The site on this sensor histidine kinase from Helicobacter poses a mixed chemical problem. Its helices present aromatic and aliphatic side chains right beside acids, bases and amides, so a binder has to cover greasy surface without stranding the polar groups next to it.

The target sequence is: MVTYNFPHAISDKNENLALHSLLRERLGYFTPFFEQKCIQVQSEIESSHIVASAEKMSCVIDNLLSNAIKYNKKGGKICIVLKEGYLCISDSGCGMSMEESKKIFGRYVRCNDFQGGFGIGLTLVKRICDEYHIRIEVKTQVGQGSSFTLLWN

The starting design, a 69-residue minibinder, is: DEEELLEEAWEILFSFRDELAAATSKGQIKDLQERLEEKEEERENNPEANKPFDAVFSFLRRYISLLLQ

The predicted pose of the binder on its target:
């Protein structure tokens, strides 16, 4: 039930968000999916804060984690590093060429002009990162996996 | 069994994600929201409701809400 059985309000309010706590929570929720694909998760999580909406940052983390699972191989690996001003999520999946990564982000540069809407789930990540002035860097190589780095302050 | 539930949760997650990414109007997003609500209701009637579905529905509801803003 949508309206009265779940909170419908997503808090857009920014707070001094303890990102390390949020990240650990989201990792916990995705653990069954890591286990289903026999993915080894390695994490180094330090105290890290950002002034942002918990709901928006949850969506960012969930999008990146679900991509790292979906495009990973069985028995693969996910590495996560969180430090003050820095979050990196890496996977050992298929990877993509730099031209392919441009197609993913480029599709969303003109969402208002395109029939395709928001494209692959990274458009929302880019929109939220832009809102909070978070720089996003993608390093990817075919057959070597992908690395998504978020930088702020 | 547990593997079948996790496969169902996986399918819901990625099929809805792909459809949300392909949607071109708020009307299509609202149609997907209604379909997601139906899936959630089906799980409420299942005594095996569990963690993989909680994460999936939580993520998809957030995604939809942010797209409708």
């Amino acid at each position: 039930m949508v309206t009265y059985n779940f909170p419908h309000a997503i808090s857009d309010k920014n707070e001094n968000l303890a990102l390390h706590s949020l990240l650990r929570e989201r990792l916990g929720y995705f653990t069954p999916f890591f286990e289903q694909k026999c993915i080894q998760v390695q994490s180094e999580i330090e105290s890290s804060h950002i002034v942002a909406s918990a709901e928006k940052m949850s969506c960012v983390i969930d999008n990146l984690l679900s991509n790292a699972i979906k495009y990973n191989k069985k028995g693969g690996k996910i590495c996560i590093v969180l430090k003050e001003g820095y979050l990196c999520i890496s996977d050992s999946g298929c990877g993509m060429s730099m031209e392919e990564s441009k197609k993913i982000f480029g599709r969303y540069v003109r969402c208002n002009d395109f029939q395709g809407g928001f494209g692959i789930g990274l458009t929302l990540v880019k929109r939220i990162c832009d809102e909070y002035h978070i720089r996003i860097e993608v390093k990817t190589q075919v057959g070597q996996g992908s690395s998504f780095t978020l930088l702020w302050n | 069994d547990e593997e079948e539930l996790l496969e169902e949760a996986w399918e819901i997650l990625f099929s809805f994600r792909d459809e949300l990414a392909a949607a071109t109007s708020k009307g299509q997003i609202k149609d997907l929201q209604e379909r997601l609500e139906e899936k959630e209701e089906e799980r409420e009637n299942n005594p095996e409701a569990n963690k993989p579905f909680d994460a999936v529905f939580s993520f998809l509801r957030r995604y939809i809400s942010l797209l409708l803003q």

The binder meets the site mainly through its first and third helices, and every mutation below is in the binder. No affinity measurements back these comparisons; structures and outcomes alike are predictions. Each variant is built on the parent sequence, meaning the best design so far.

I need a binder at least as good as the parent sequence. Does Phe59Ala + Ser65Leu clear that bar? No, it is predicted to fall short. In the parent, Phe59 rests against the target's Cys59, Asp62 and Asn63, while Ser65 has no steady partner. The variant cannot be placed with confidence, so losing the ring is only a plausible cause.

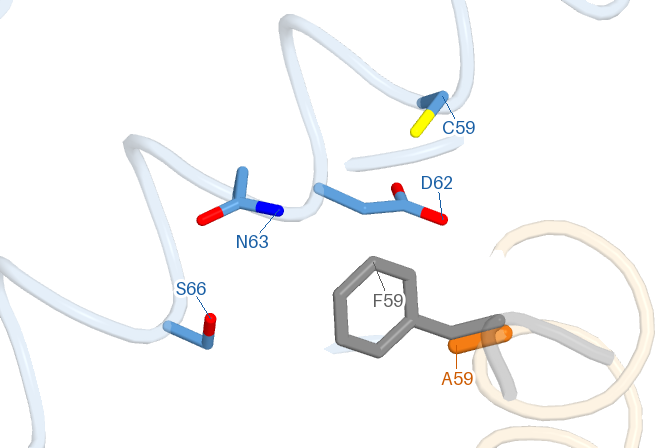
Phe59Ala near target Cys59, Asp62, Asn63 and Ser66, with the old side chain gray, the new one orange and target residues blue. Only one of the repeated predictions is pictured each time, with dashes for its possible hydrogen bonds; the text counts only contacts that most of the models share.

Would one expect Arg17Lys + Leu67Ser to bind less well than the parent sequence? No, better binding is expected, and both mutations are carried forward. Lysine keeps arginine's hydrogen bonds to the target's Ser66 and Asn67, while position 67 still only grazes the surface. The binder's Gln69 even loses its hydrogen bond to target Asp12, so the contacts don't explain the gain.

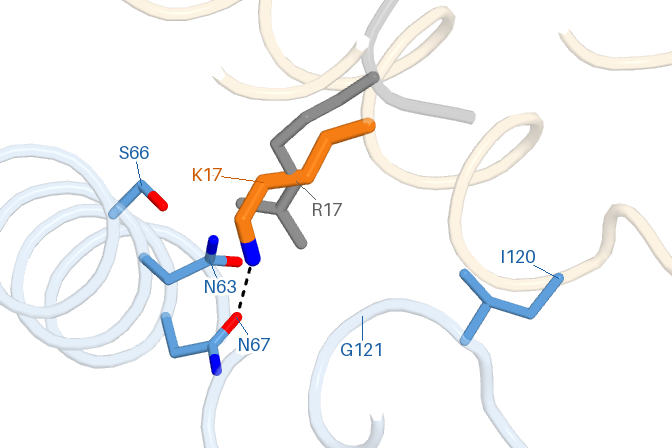
Arg17Lys beside target Asn63, Ser66 and Asn67.

I'm curious: does Glu3Asp + Phe14Tyr + Ala21Phe + Phe53Trp hold the target more firmly? No, less firmly, by prediction. Tyr14 adds a hydrogen bond to the backbone of target Ser66, and positions 3 and 53 contribute little. Phe21 reaches target Lys103 and Leu122, where alanine brushed Ile120 and Gly121. The binder shifts, perhaps to accommodate that ring.

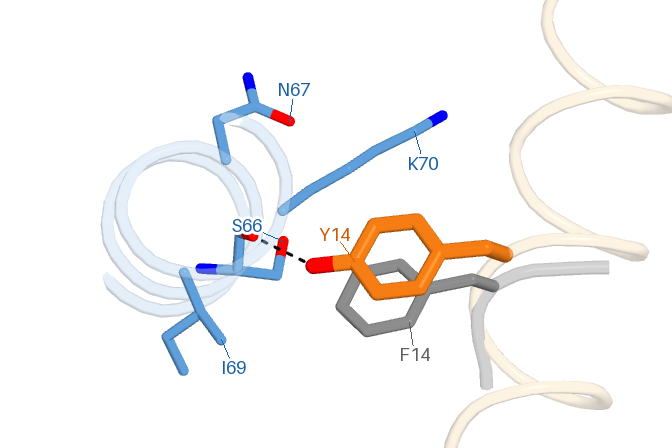
Phe14Tyr with target Ser66, Asn67, Ile69 and Lys70.

Would Ala21Met + Ala23Leu make the binder better? Probably not; it looks far worse in the model. The binder's Ala23 has no steady contact, but Ala21 lies against the target loop carrying Ile120 and Gly121. No reliable binding arrangement emerges, and I suspect that loop leaves little room for a larger side chain.

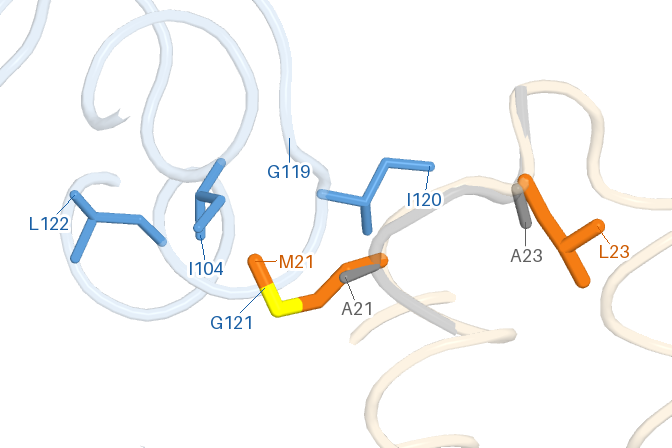
Ala21Met + Ala23Leu, laid onto the parent's pose, near target Ile120, Gly121 and Leu122.

Does Lys17Arg + Leu20Ile + Leu66Ala at least match the parent sequence? No, its predicted binding falls short. Arg17 keeps the hydrogen bonds but brings its positive charge near target Lys70, and Ile20 loses a faint touch on target Ile120. Leu66 had packed against the target's Glu55, Lys56, Cys59 and Leu124, with a backbone hydrogen bond to Arg127; alanine retains only Leu124. Both repulsion and lost packing could contribute.

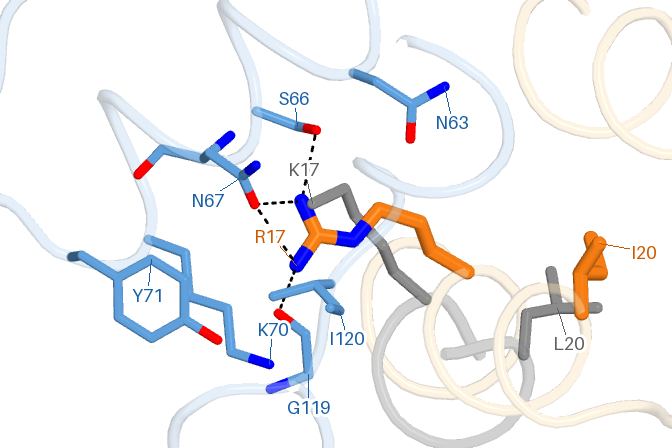
Lys17Arg + Leu20Ile with target Ser66, Asn67, Lys70 and Ile120.

Should we anticipate weaker binding from Lys51Leu + Phe53Tyr + Val56Leu + Arg62Asn? Yes, weaker binding is anticipated. Positions 51 and 53 hardly engage, but the binder's positions 56 and 6 both lose hold of target Phe33. Asn62 hydrogen-bonds to the backbone of target Glu55 and escapes the like charge of Arg26, yet no longer reaches Ser58. The new bond apparently cannot repay the lost packing.

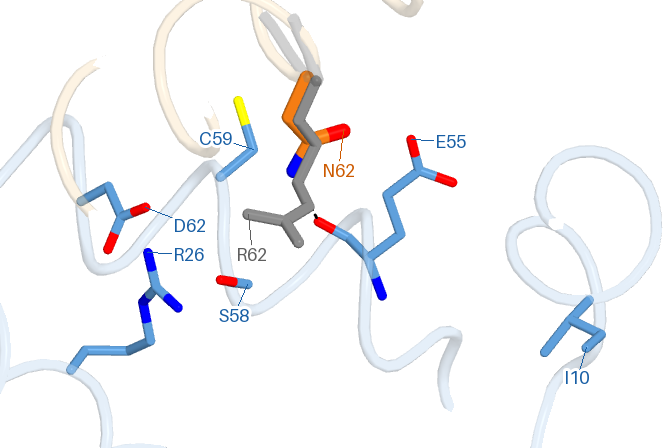
Arg62Asn among target Arg26, Glu55, Ser58 and Asp62.

Does Pro52Met + Tyr63Val leave the target more firmly bound? No, the computed grip is looser. Met52 gains packing on the target's Pro32 and Phe33. However, Tyr63 had touched target Gly121 and Leu124 and hydrogen-bonded to the glycine's backbone, whereas valine keeps only Leu124. The binder moves, and valine may simply be too short here.

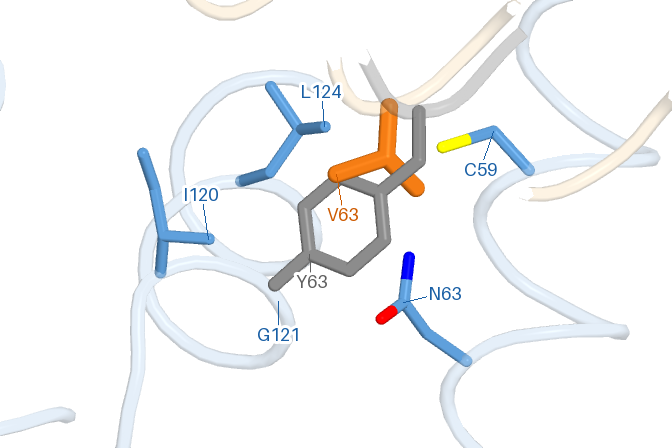
Tyr63Val near target Gly121 and Leu124.

Would Trp10Phe + Phe53Leu improve the binder? Probably not; the prediction looks about the same, so the parent stays. Phe10 keeps target Phe33 and trades Lys37 and Ile69 for Gln36, while the binder's Leu13 also settles on Phe33. Position 53 gives up only a glancing contact. A smaller aromatic ring seems adequate at position 10.

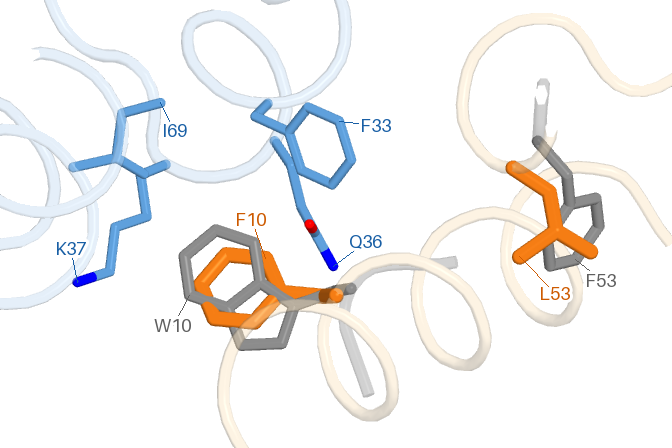
Trp10Phe + Phe53Leu, with target Phe33, Gln36, Lys37 and Ile69.

Can Glu3Asn + Leu6Ala + Tyr63Met meet the bar set by the parent sequence? Yes, it is predicted to surpass it, and becomes the new parent. Asn3 skims target Gln36, and Ala6 keeps leucine's partners, Pro32, Phe33 and Gln36. Met63 gives up tyrosine's hydrogen bond and packs on target Ile120 and Leu124. The binder's Lys17 loses its hydrogen bonds too, while its Phe59 picks up target Phe30. Better nonpolar fit may outweigh the polar losses.

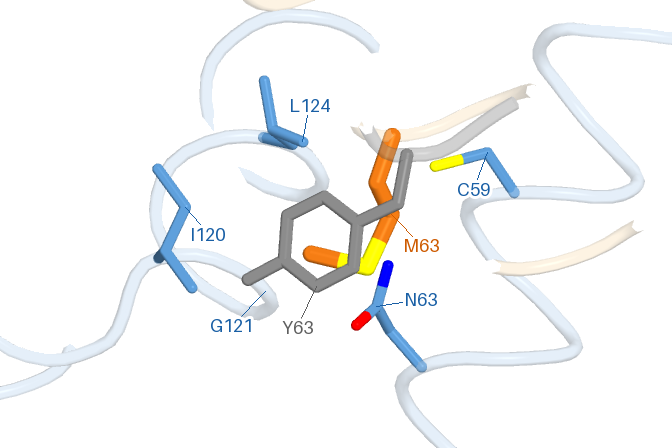
Tyr63Met with target Ile120, Gly121 and Leu124.

Would one expect Glu7Asp + Phe14Tyr to weaken binding? No, comparable binding is expected, and neither mutation is kept. Asp7 turns a light touch on target Gln36 into a hydrogen bond. Tyr14 stays against target Lys70 and adds hydrogen bonds to Ser66. Such bonds replace ones these groups could make with water, which may explain the lack of gain.

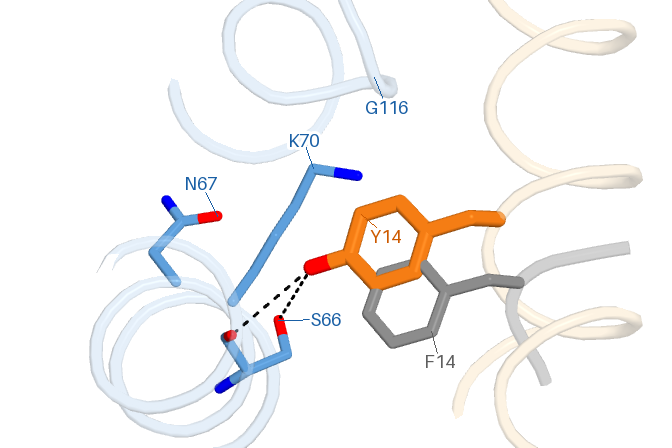
Phe14Tyr beside target Ser66, Asn67 and Lys70.

I wonder whether Ala6Arg + Ala21Leu + Phe59Leu + Ser67Thr tightens the hold. No, the modelled hold is far weaker. Arg6 loses target Phe33 and Gln36, and Leu21 slips off Ile120. Leu59 keeps only Asp62 from a target patch that included Phe30, Asn63 and Ser66, while Thr67 remains marginal. The whole binder shifts, so blame is hard to assign.

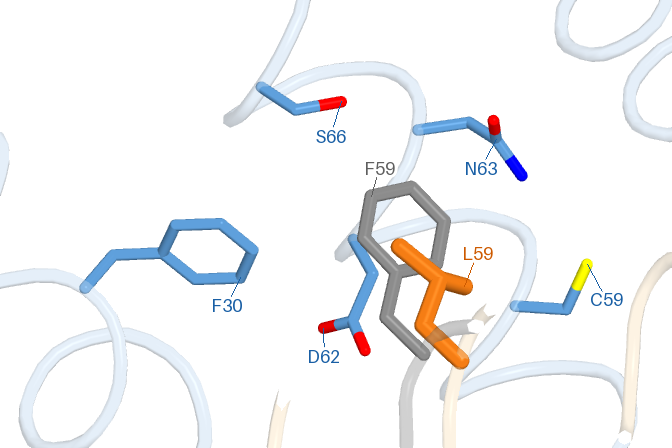
Phe59Leu with target Phe30, Asp62, Asn63 and Ser66.

Would Phe14Met + Leu66Val make a better binder? Probably, yes; it is predicted to improve and takes over as the parent sequence. Met14 still lies against target Lys70. Val66 keeps the target's Lys56 and Cys59 and adds Glu55, Leu124 and Ile128, suggesting that its compact branch seats well, although the backbone bond to Arg127 goes. Elsewhere, the binder's Lys17 regains target Ser66, while its Arg62 loses salt bridges to Glu55 and Asp62.

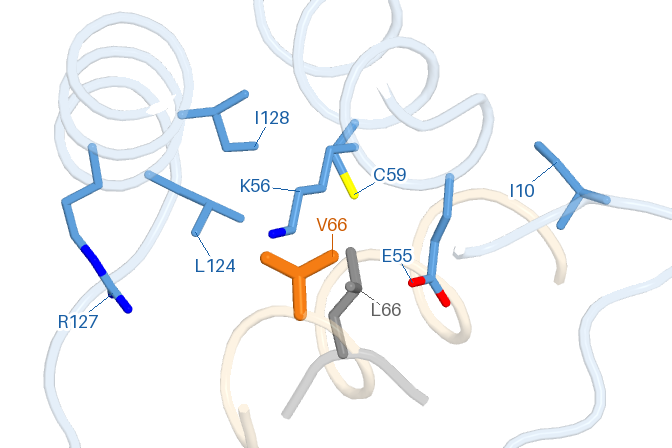
Leu66Val among target Glu55, Lys56, Cys59, Leu124 and Ile128.

Is Glu2Lys + Trp10Phe + Gln33Arg + Phe59Met at least as good as the parent sequence? Yes, and the prediction puts it ahead, so all four mutations stay. The binder's Lys2 and Arg33 have no steady partners. Phe10 preserves tryptophan's packing on target Phe33, Ser66, Ile69 and Lys70, and Met59 holds Phe30 and Asp62 while releasing Asn63 and Ser66. The binder resettles, bringing Met14 onto target Ser66, but no single contact explains the gain.

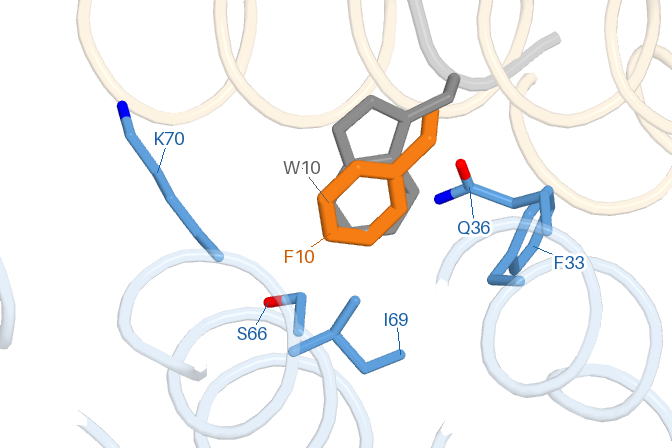
Trp10Phe with target Phe33, Ser66, Ile69 and Lys70.

Should Ala22Ile + Met63Arg be expected to bind less well? Yes, weaker binding is predicted. Position 22 stays clear of the target. Met63 had packed on target Asp62, Asn63 and Leu124, but arginine keeps only Leu124, and the binder's Met59 also leaves Asp62. A charged tip probably suits this partly greasy spot poorly, even with an acid nearby.

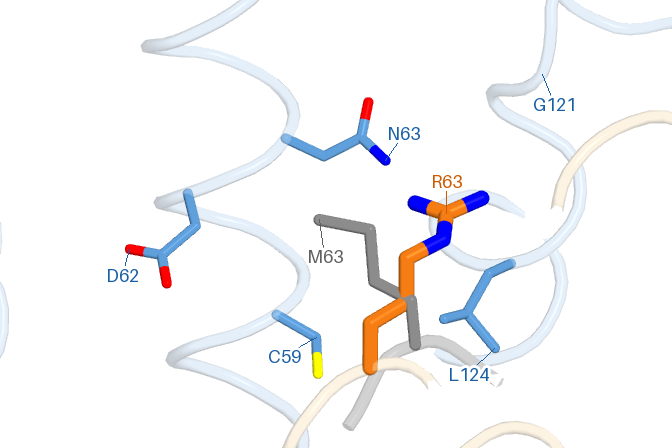
Met63Arg near target Asp62, Asn63 and Leu124.

Does Phe10Met + Lys17Leu + Arg62His bind the target more firmly? No, much less firmly in the model. Met10 loses target Ser66 and Lys70. Leu's side chain at position 17 cannot make lysine's hydrogen bonds to target Asn63, Ser66 and Asn67. His62 touches target Ile10 and Glu55 but lacks the salt bridge to Asp62 that arginine has in this parent. The binder shifts, and any of these losses could matter.

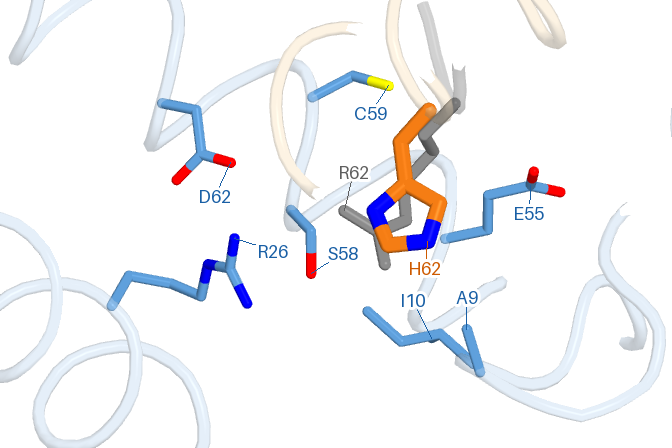
Arg62His with target Ile10, Glu55, Ser58 and Asp62.

Would Ala9Tyr + Met63Ser improve things? Probably not; predicted binding looks far worse. Ala9 just brushes target Phe33, so tyrosine might crowd it, while serine is probably too small to replace Met63 against target Asp62, Asn63 and Leu124. Without a trustworthy model of the complex, both ideas remain guesses.

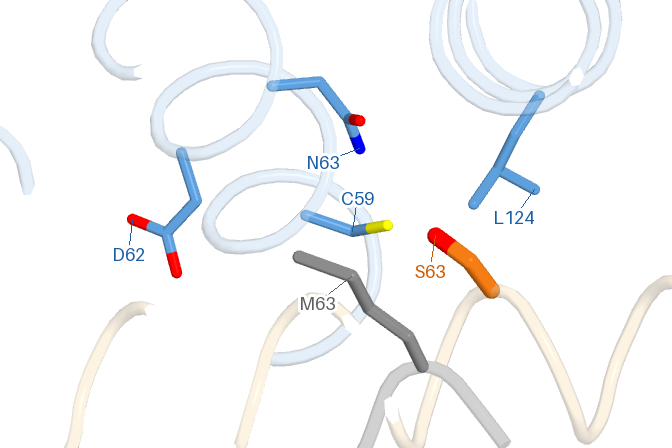
Met63Ser beside target Asp62, Asn63 and Leu124.

The best design overall is the variant that adds Glu2Lys + Trp10Phe + Gln33Arg + Phe59Met to the earlier gains. It is predicted to bind far better than the start, with a confidently modelled interface.

Its sequence is: DKNELAEEAFEILMSFKDELAAATSKGQIKDLRERLEEKEEERENNPEANKPFDAVFSMLRRMISVSLQ

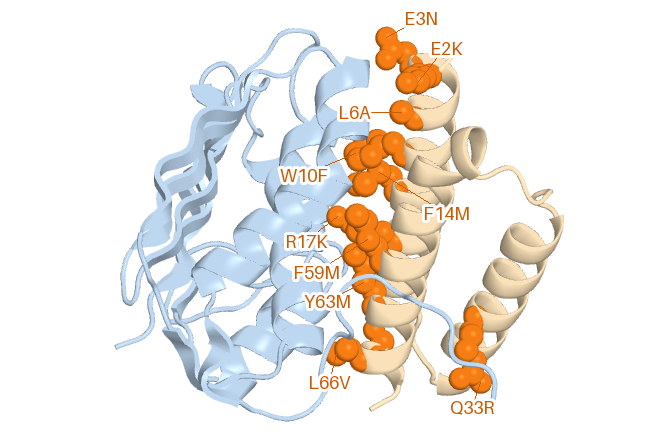
The final complex, with the target pale blue, the binder pale orange and side chains that differ from the start as orange spheres.

So what does this target want? Since mutations always came in groups, each preference is an inference. On the first helix, the predictions favor an aromatic ring at position 10 and alanine at 6, both against target Phe33, with methionine at 14 along target Lys70. They favor lysine at 17, facing the target's Asn63, Ser66 and Asn67, and alanine at 21 beside the target's Ile120 loop.

On the third helix, they favor valine at 56 against target Phe33, flexible methionines at 59 and 63 reaching target Phe30 and Leu124, arginine at 62 near target Asp62, and valine at 66 against target Cys59 and Ile128. They discourage bulk at 21, short or charged side chains at 63, and trimming 59 or 66 to alanine. Extra hydrogen bonds alone bring no dependable predicted gain, so keep the packing intact before adding them.